Antibody Fv variants against a Bacillus DUF5082 domain-containing protein

Target, a DUF5082 domain-containing protein from Bacillus: MSHESTLNHIHSTINQKLTDVESRIERVKTAKKEIEKEHETGIVEIRQILHPHLNSHWTGDFANDFDDERDEAHTSMYNIVNGKYEGYISQLERKIFALEIEKHSLELAGAAAKEADHLLSLGEKAVDQLSDKLRSIKNSWSWF

Starting Fv, with VH and VL each numbered sequentially: VH: QVQLQESGPGLVKPSQTLSLTCSFSGFSPSPGLIFEGWIRQPSGKGLEWLAYILEDHIALYNPSLKSRLTISKDTSKNQVSLKITSVTAADTAVYFCARGDNRIPEYWGQGTLVTVSS VL: DIQMTQSTSSLSASVGDRVTITCRASQRLYTNLAWYQQKPGKAVKLLIYYASNLQSGVPSRFSGSGSGTDYTLTISSLQQEDFATYFCQQVKELPLTFGQGTKLEIK

Co-folded model of the target and the binder:
């Protein structure tokens, strides 16, 4: 395989993977935004359990006695619902971080490939340098 | 059995470059987002993250120190090195190397004290 | 940058006590928090990752909890070997930042 053909393969691989990783980042960010909305909705529903009928006249005499038990139930349900959504959001944030690191690694490989483009343009006087650079790229990143 | 061992100069004069090396052994290849790097602790103070380097040689630096830090990896020796330029007394600390997955330093060395003094 | 605050710098306790150490973040972490144990001259030991997951080899008397900005490390029955300094760390975003530490001392 010629040096030019090898370098073209490296550029093509980087471009394909950058497009993919950028698309995946956007999809995960969208999913996170949707789950954040569901988190907000779940919190509102729990608060309606706490105060659904205090002003509805369904009980006046013993409302204080039941408030403590309702507050304990609300706190327990809040902790369960909040913990579930925070766990999902945390997983998505970890995924976004890993994808952004992969994107940065691809950008570094791209800079190395541009250096090889320059060596290729120098022709026969830089053939050994180009060969070493292409070998370095292949050793530094497993995609090629 | 995994091991991390720091190696450093002990004493460095102000304005010089501090060089640290960490040797890693006993770790298996992993499909995770593996990093190795450095965290420091000035005497009687909190921990400060300095830098991580990943398998693909991506370096991540604490922005407050980035202009003075260089982290590098020698895969053939299983060693990670840190250089800090233009050191001052504020750089006196115990320096820990660490290894982990996805931002969590799971394994730490014992630390090596570096004193910056005339 | 996310600031981590451990409001208690030193805590005295006896063997057998239940101990709780607190950590507050300047913004929501979404459970991206770890706890560490540090003893002088020893390698730092990871105890808890992602707020509540017990690291392999760590005794079950250690547990982590919390959400949002408020997190706790609990030692259910303090042992002699547990006297150390304890740090929290946020792992949500760079730069990674640590709490100032809570030193657990023998009474």
């Amino acid at each position: 395989m010629s040096h030019e053909s090898t370098l073209n393969h490296i550029h093509s691989t980087i471009n394909q993977k950058l497009t993919d990783v950028e698309s995946r980042i956007e999809r995960v960010k969208t999913a996170k935004k949707e789950i954040e909305k569901e988190h907000e909705t779940g919190i509102v529903e729990i608060r309606q359990i706490l105060h659904p009928h205090l002003n509805s006249h369904w009980t006046g005499d013993f409302a204080n006695d039941f408030d403590d038990e309702r507050d304990e139930a609300h706190t327990s349900m809040y902790n369960i619902v909040n913990g579930k959504y925070e766990g999902y959001i945390s997983q998505l944030e970890r995924k976004i971080f890993a994808l952004e690191i992969e994107k940065h690694s691809l950008e570094l490989a791209g800079a190395a490939a541009k250096e090889a483009d320059h060596l290729l343009s120098l022709g026969e006087k830089a053939v050994d340098q180009l060969s070493d650079k292409l070998r370095s790229i292949k050793n530094s990143w497993s995609w090629f | 059995q995994v091991q991390l061992q720091e190696s450093g100069p002990g004493l460095v004069k102000p304005s010089q470059t501090l060089s640290l090396t960490c040797s890693f052994s006993g770790f298996s290849p992993s499909p995770g987002l593996i990093f190795e790097g450095w965290i420091r602790q000035p005497s009687g103070k909190g921990l400060e993250w300095l830098a991580y380097i990943l398998e693909d040689h991506i370096a991540l630096y604490n922005p407050s120190l980035k202009s003075r830090l260089t982290i590098s990896k020698d895969t053939s020796k299983n060693q990670v090195s840190l250089k800090i330029t233009s050191v001052t007394a504020a750089d006196t600390a115990v320096y820990f190397c660490a290894r982990g997955d996805n931002r969590i330093p799971e394994y730490w060395g014992q630390g090596t004290l570096v004193t910056v003094s005339s | 940058d996310i600031q981590m605050t451990q409001s208690t710098s030193s805590l005295s306790a006896s063997v057998g006590d239940r101990v709780t150490i607190t950590c507050r973040a300047s913004q929501r972490l979404y459970t991206n928090l770890a706890w560490y144990q540090q003893k002088p001259g020893k390698a730092v030991k990871l105890l808890i990752y992602y707020a509540s997951n017990l690291q392999s080899g760590v005794p079950s008397r250690f547990s982590g909890s919390g959400s949002g900005t408020d997190y706790t490390l609990t030692i259910s029955s303090l042992q002699q070997e547990d006297f150390a300094t304890y740090f929290c760390q946020q792992v949500k975003e760079l730069p990674l930042t640590f709490g100032q530490g809570t030193k657990l001392e023998i009474k």

All structures and effects on binding described here were computed, and none was measured.

The first mutant, VL R28H/Y30T, was compared with the starting Fv as the reference. In CDR-L1, VL Arg28 had formed a salt bridge with target Glu86, while VL Tyr30 lay against target Glu86, Ile89 and Ser90 and made a backbone hydrogen bond to the last. The mutant underperformed in silico and was dropped. It could not be placed reliably on the target, so lost charge pairing and lost aromatic surface were only plausible explanations.

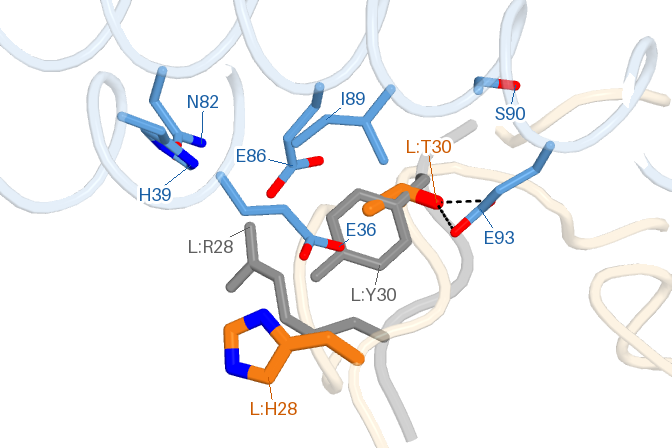
VL R28H/Y30T near target Glu86, Ile89 and Ser90, with old side chains in gray, new ones in orange and target residues in blue. These views use one predicted model apiece and draw its polar contacts as dashes; some don't hold up in repeat predictions, and the text doesn't count them.

VL Y50D/K92Y replaced a CDR-L2 tyrosine that rested on target Arg94 and a CDR-L3 lysine that touched target Glu93. In silico, this pair underperformed the reference. Its modelled position was uncertain, and the effects of the two replacements could not be separated.

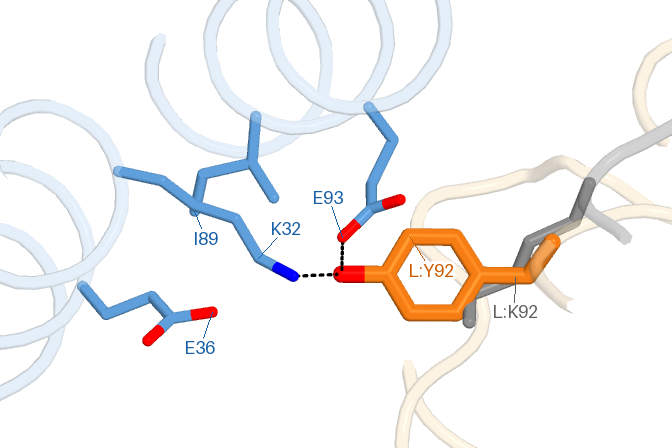
VL K92Y with target Lys32, Glu36, Ile89 and Glu93.

The next mutant combined VH I58Q with VL K92Y. VH Ile58, in CDR-H2, had contacted target His104, Ser105 and Leu108, farther along the helix from the Glu93 touched by VL Lys92. The combination underperformed in silico and gave no dependable structure. Glutamine may have been too polar for this patch, although the lysine replacement could equally have been responsible.

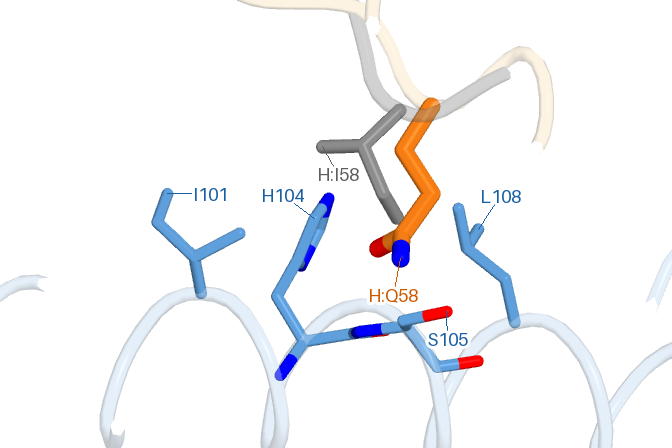
VH I58Q, overlaid on the reference pose, beside target Ile101, His104, Ser105 and Leu108.

VH I58D was paired with VL L94I, changing the isoleucine beside target His104, Ser105 and Leu108 and a CDR-L3 leucine that met target Phe97. This mutant underperformed by a wide margin in silico. No trustworthy contacts emerged. A charge against a partly nonpolar surface seemed the likelier problem, but the altered branching in VL could not be excluded.

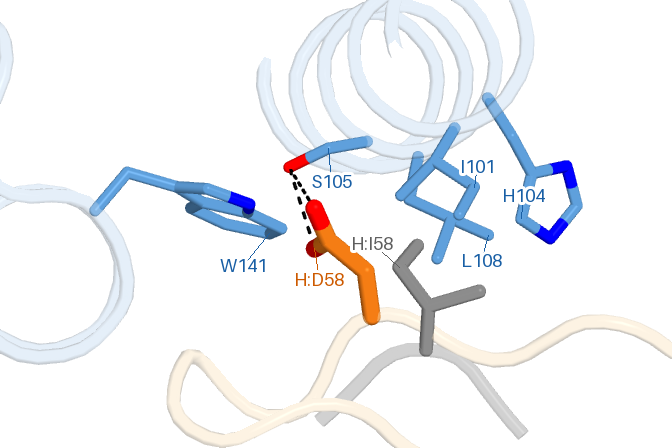
VH I58D among target Ile101, His104, Ser105, Leu108 and Trp141.

VH L33M changed a single CDR-H1 residue, which had nestled against target Phe97, Ala98 and Ile101. The mutant heavily underperformed the reference in silico, and its placement was unresolved. Since methionine is also hydrophobic, the site probably depended on the compact, branched shape of leucine, which a longer and more flexible chain would not reproduce.

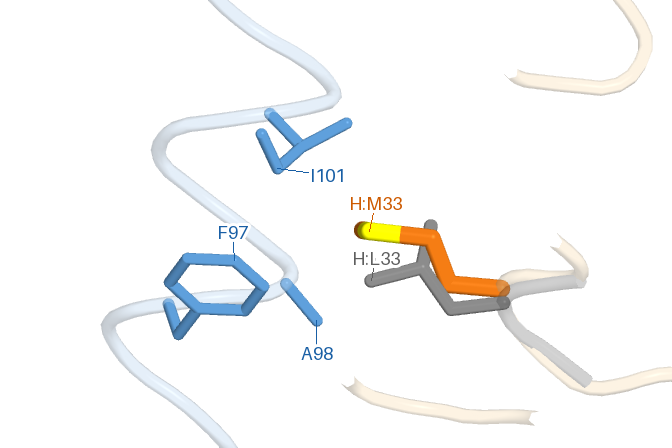
VH L33M, superimposed on the reference pose, with target Phe97, Ala98 and Ile101.

VH I58S put a small hydroxyl-bearing side chain where isoleucine had touched target His104, Ser105 and Leu108. It underperformed severely in silico, leaving the starting Fv as the reference. There was no reliable complex to inspect, but this lone replacement suggested that the position needed nonpolar surface that serine could not supply.

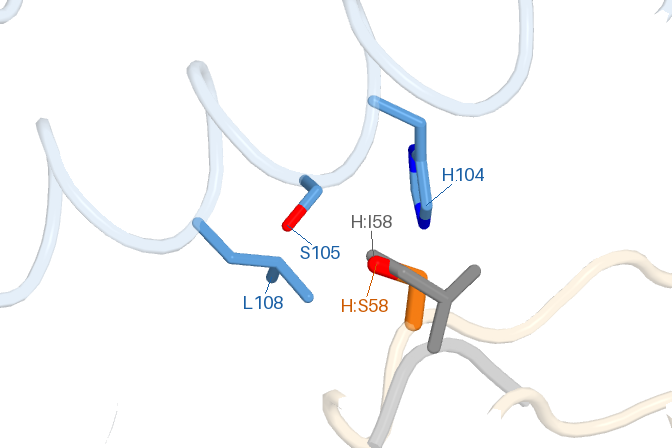
VH I58S next to target His104, Ser105 and Leu108.

VH I58V/N102D shortened the same isoleucine by one carbon and put a charge on a CDR-H3 residue that had only grazed target Arg94 and Phe97. The mutant greatly outperformed the starting Fv in silico and became the reference. VH Val58 touched target Ile101, His104 and Ser105, giving up Leu108, while VH Asp102 remained marginal. Elsewhere, VH Leu54 reached target Ile101 and VL Leu94 left target Phe97. CDR-H2 may have settled more closely around target Ile101, though this comparison alone could credit neither replacement.

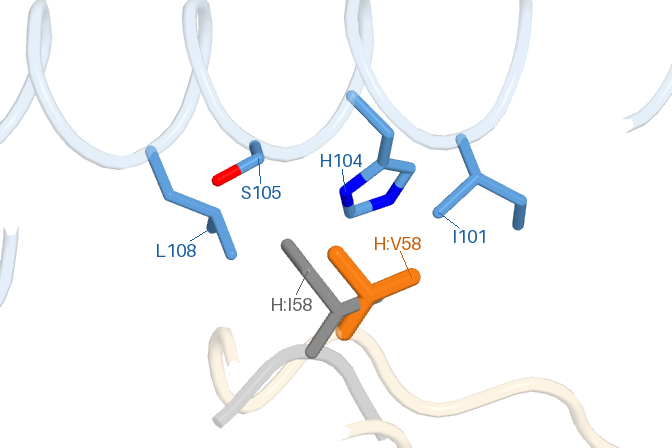
VH I58V with target Ile101, His104, Ser105 and Leu108.

VH V58I restored isoleucine where valine had contacted target Ile101, His104 and Ser105, leaving VH Asp102 in place. The reversion underperformed in silico, so valine stayed. Isoleucine still met target His104 and Ser105 but missed Ile101. This isolated a predicted benefit of valine, perhaps because its shorter branch fitted more snugly against the helix.

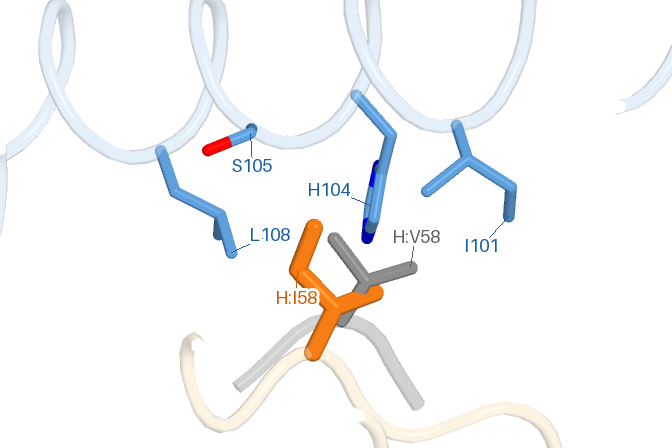
VH V58I facing target Ile101, His104, Ser105 and Leu108.

VH V58F/L60W introduced two aromatic residues into CDR-H2, replacing that valine and a leucine lying on target Phe97 and Ile101. The mutant roughly matched the reference in silico and was not retained. VH Phe58 contacted target His104 and Leu108, VH Trp60 kept the leucine's partners, and VH Phe35 reached target Phe97. However, VH Arg103 left target Phe97, and hydrogen bonds from VH Asp56 to target Ser105 and from VL Asn32 to target Glu93 disappeared. Gains and losses may have cancelled.

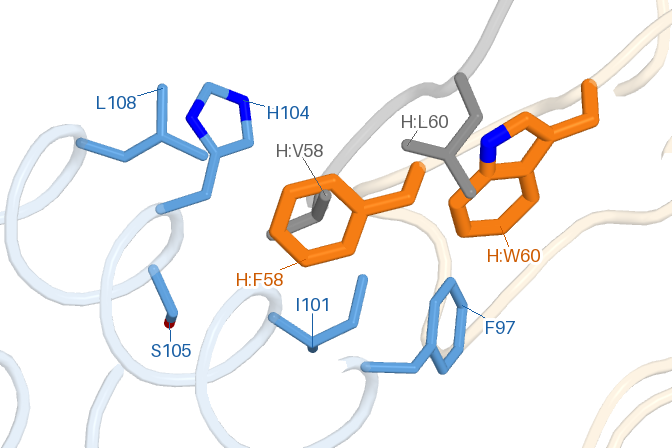
VH V58F/L60W along target Phe97, Ile101, His104, Ser105 and Leu108.

VH L54Y enlarged a CDR-H2 residue whose only partner had been target Ile101. It outperformed the reference in silico and was carried forward. The tyrosine spanned target Phe97 and Ile101, and VH Asp102 now rested on target Phe97 as well. Broader coverage of this hydrophobic pair probably outweighed the loss of the hydrogen bond between VH Asp56 and target Ser105.

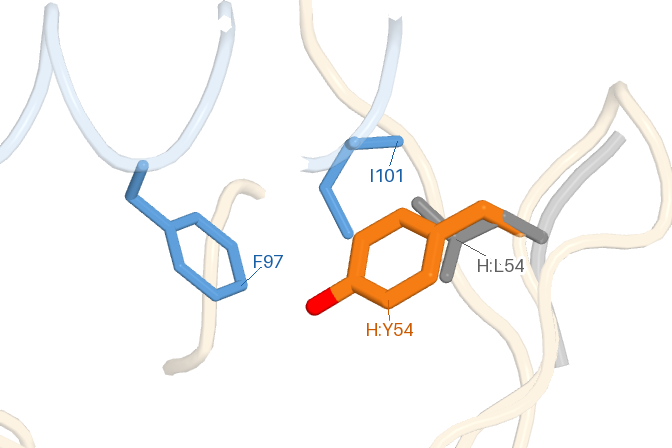
VH L54Y beside target Phe97 and Ile101.

VH D102N was combined with VL N32D. The CDR-H3 aspartate had contacted target Phe97, and the CDR-L1 asparagine had hydrogen-bonded to target Ser90. Performance in silico was essentially unchanged, and the reference stood. VH Asn102 touched target Arg94 and Phe97 and bonded to the backbone of the former, while VL Asp32 preserved the bond to target Ser90. Possibly offsetting the added contacts, VH Leu60 lost target Ile101 and VL Tyr30 lost its backbone hydrogen bond to target Ser90.

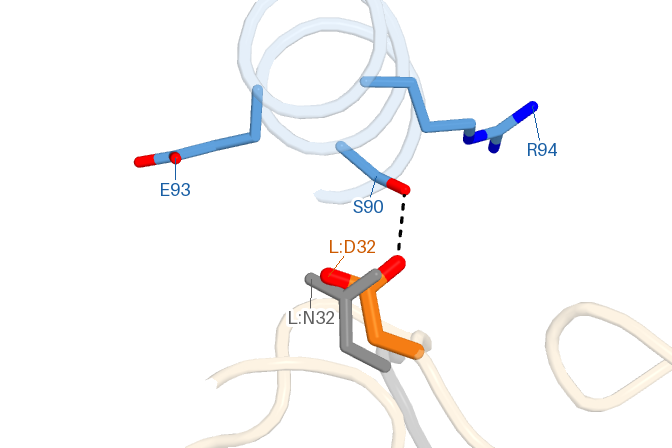
VL N32D near target Ser90, Glu93 and Arg94.

VL R28K exchanged one basic residue for another at the salt bridge to target Glu86. The mutant was about level with the reference in silico, and arginine was kept. The shorter lysine only brushed target Glu86, which suggested either that the bridge contributed little or that a nearby positive charge was enough.

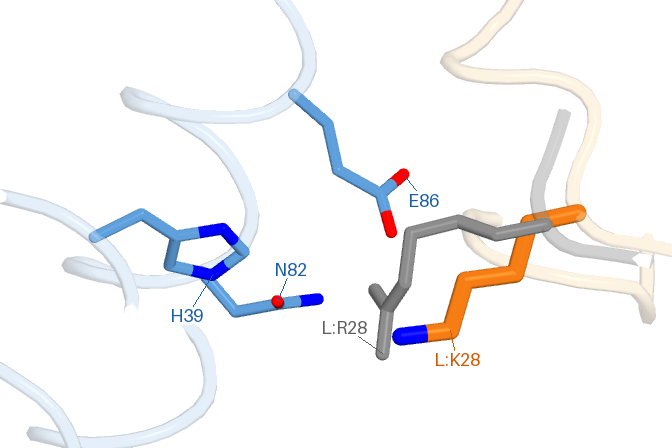
VL R28K with target His39, Asn82 and Glu86.

VH Y54N/R103D replaced the tyrosine covering target Phe97 and Ile101 and reversed the charge of a CDR-H3 arginine that also lay on target Phe97. In silico, the mutant underperformed sharply. The Fv shifted, VH Asn54 scarcely reached target Ile101, and VH Asp102 lost target Phe97, although VH Asp103 still touched it. Removing the ring probably uncovered hydrophobic surface, and an extra acid near target Glu93 may have added repulsion.

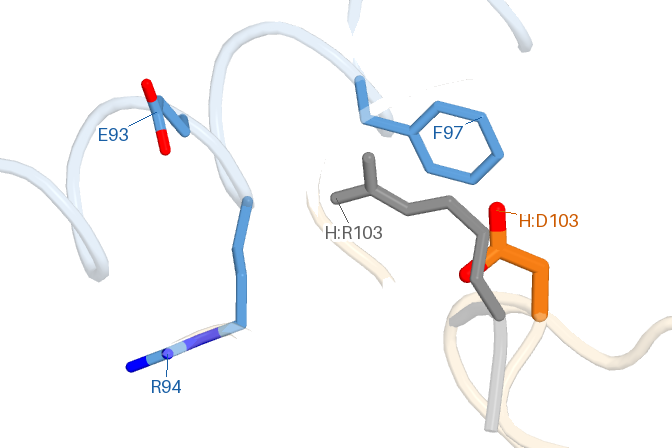
VH R103D alongside target Glu93, Arg94 and Phe97.

In VL Y30I/K92W, both incoming residues were hydrophobic. VL Tyr30 had contacted target Glu86 and Ile89 and made a backbone hydrogen bond to target Ser90, while VL Lys92 formed a salt bridge with target Glu93 in this reference. The mutant underperformed greatly in silico. It was modelled in a different pose, with VL Ile30 on target Trp143 and VL Trp92 on target Lys17 and Trp143. The original pair may have helped hold VL in register on the polar stretch of the helix.

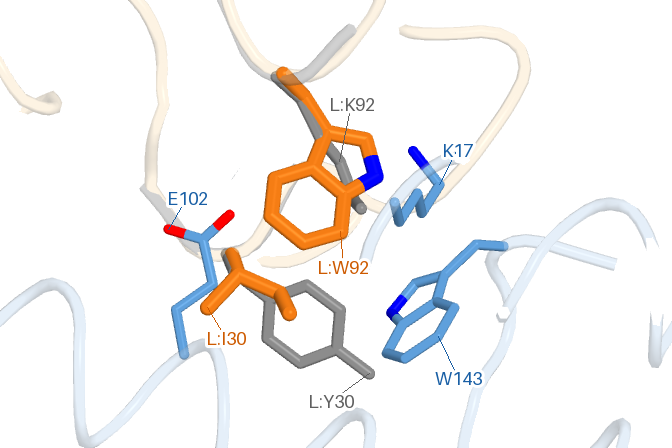
VL Y30I/K92W near target Lys17, Glu102 and Trp143, with the reference Fv overlaid on the mutant's pose.

VH D56N/A59E altered two CDR-H2 residues, an aspartate touching target Ser105 and an alanine with no persistent target contact. This mutant outperformed the reference in silico and took its place. VH Asn56 stayed against target Ser105 and added a backbone hydrogen bond to it. Its neighbour VH His57 gained contacts with target Ser140 and Trp141, including a hydrogen bond to the serine's backbone. VH Glu59 found no steady partner. The wider footprint probably explained the gain, but neither replacement was tested alone.

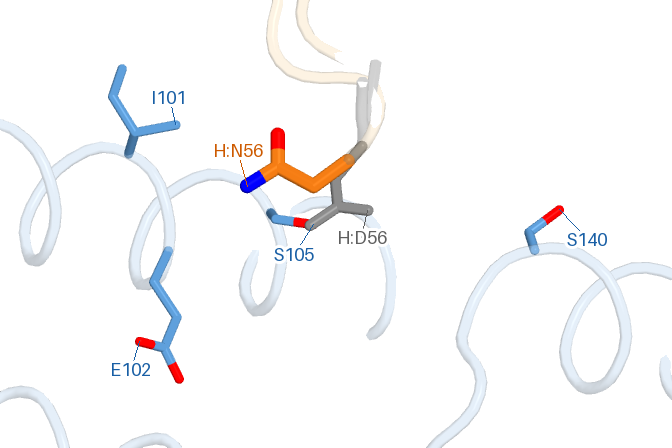
VH D56N with target Ile101, Glu102, Ser105 and Ser140.

VH L60N was tested together with VL Y30H. The leucine had covered target Phe97 and Ile101, and the tyrosine had engaged target Glu86, Ile89 and Ser90. The result in silico was on a par with the reference, which was retained. VH Asn60 only skimmed the leucine's partners. VL His30 kept the backbone hydrogen bond, lay against target Glu86, Ile89, Ser90 and Glu93, and added a hydrogen bond to the last. New polar contact in VL may have compensated for poorer packing in VH.

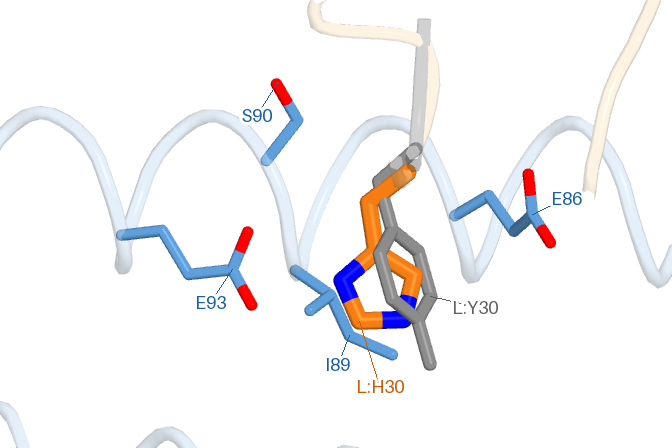
VL Y30H beside target Glu86, Ile89, Ser90 and Glu93.

The best design overall carried VH L54Y/D56N/I58V/A59E/N102D with VL unchanged. It far outperformed the starting Fv in silico, and its interface was predicted with confidence.

Final Fv: VH: QVQLQESGPGLVKPSQTLSLTCSFSGFSPSPGLIFEGWIRQPSGKGLEWLAYIYENHVELYNPSLKSRLTISKDTSKNQVSLKITSVTAADTAVYFCARGDDRIPEYWGQGTLVTVSS VL: DIQMTQSTSSLSASVGDRVTITCRASQRLYTNLAWYQQKPGKAVKLLIYYASNLQSGVPSRFSGSGSGTDYTLTISSLQQEDFATYFCQQVKELPLTFGQGTKLEIK

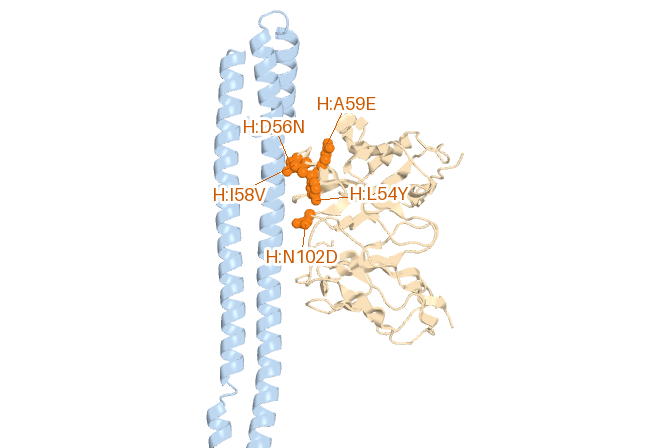
The whole final complex, with the target in pale blue, the Fv in pale orange and side chains that differ from the start as orange spheres.

Taken together, the predictions favored close hydrophobic coverage of target Phe97, Ala98 and Ile101. This came from leucine at VH 33, tyrosine in preference to leucine at VH 54, and valine in preference to isoleucine at VH 58, which also met target His104 and Ser105. VH Leu60, Asp102 and Arg103 added contact with target Phe97, although VH 60 and 102 tolerated other residues in double mutants. At the edge of this patch, the favored pairing of VH Asn56 and Glu59 came with hydrogen bonds from CDR-H2 to target Ser105 and Ser140.

On the more polar stretch from target Glu86 to Arg94, the predictions were consistent with a ring capable of hydrogen bonding at VL 30, lysine at VL 92 opposite target Glu93, and either arginine or lysine at VL 28. VL Tyr50 rested on target Arg94, and framework VL Gly68 made a backbone hydrogen bond to target Glu86. The clearest replacements to avoid for predicted binding were methionine at VH 33 and serine at VH 58. Evidence from double mutants alone also argued against glutamine or aspartate at VH 58, VH Y54N/R103D, and giving up the ring at VL 30 or the positive charge at VL 92.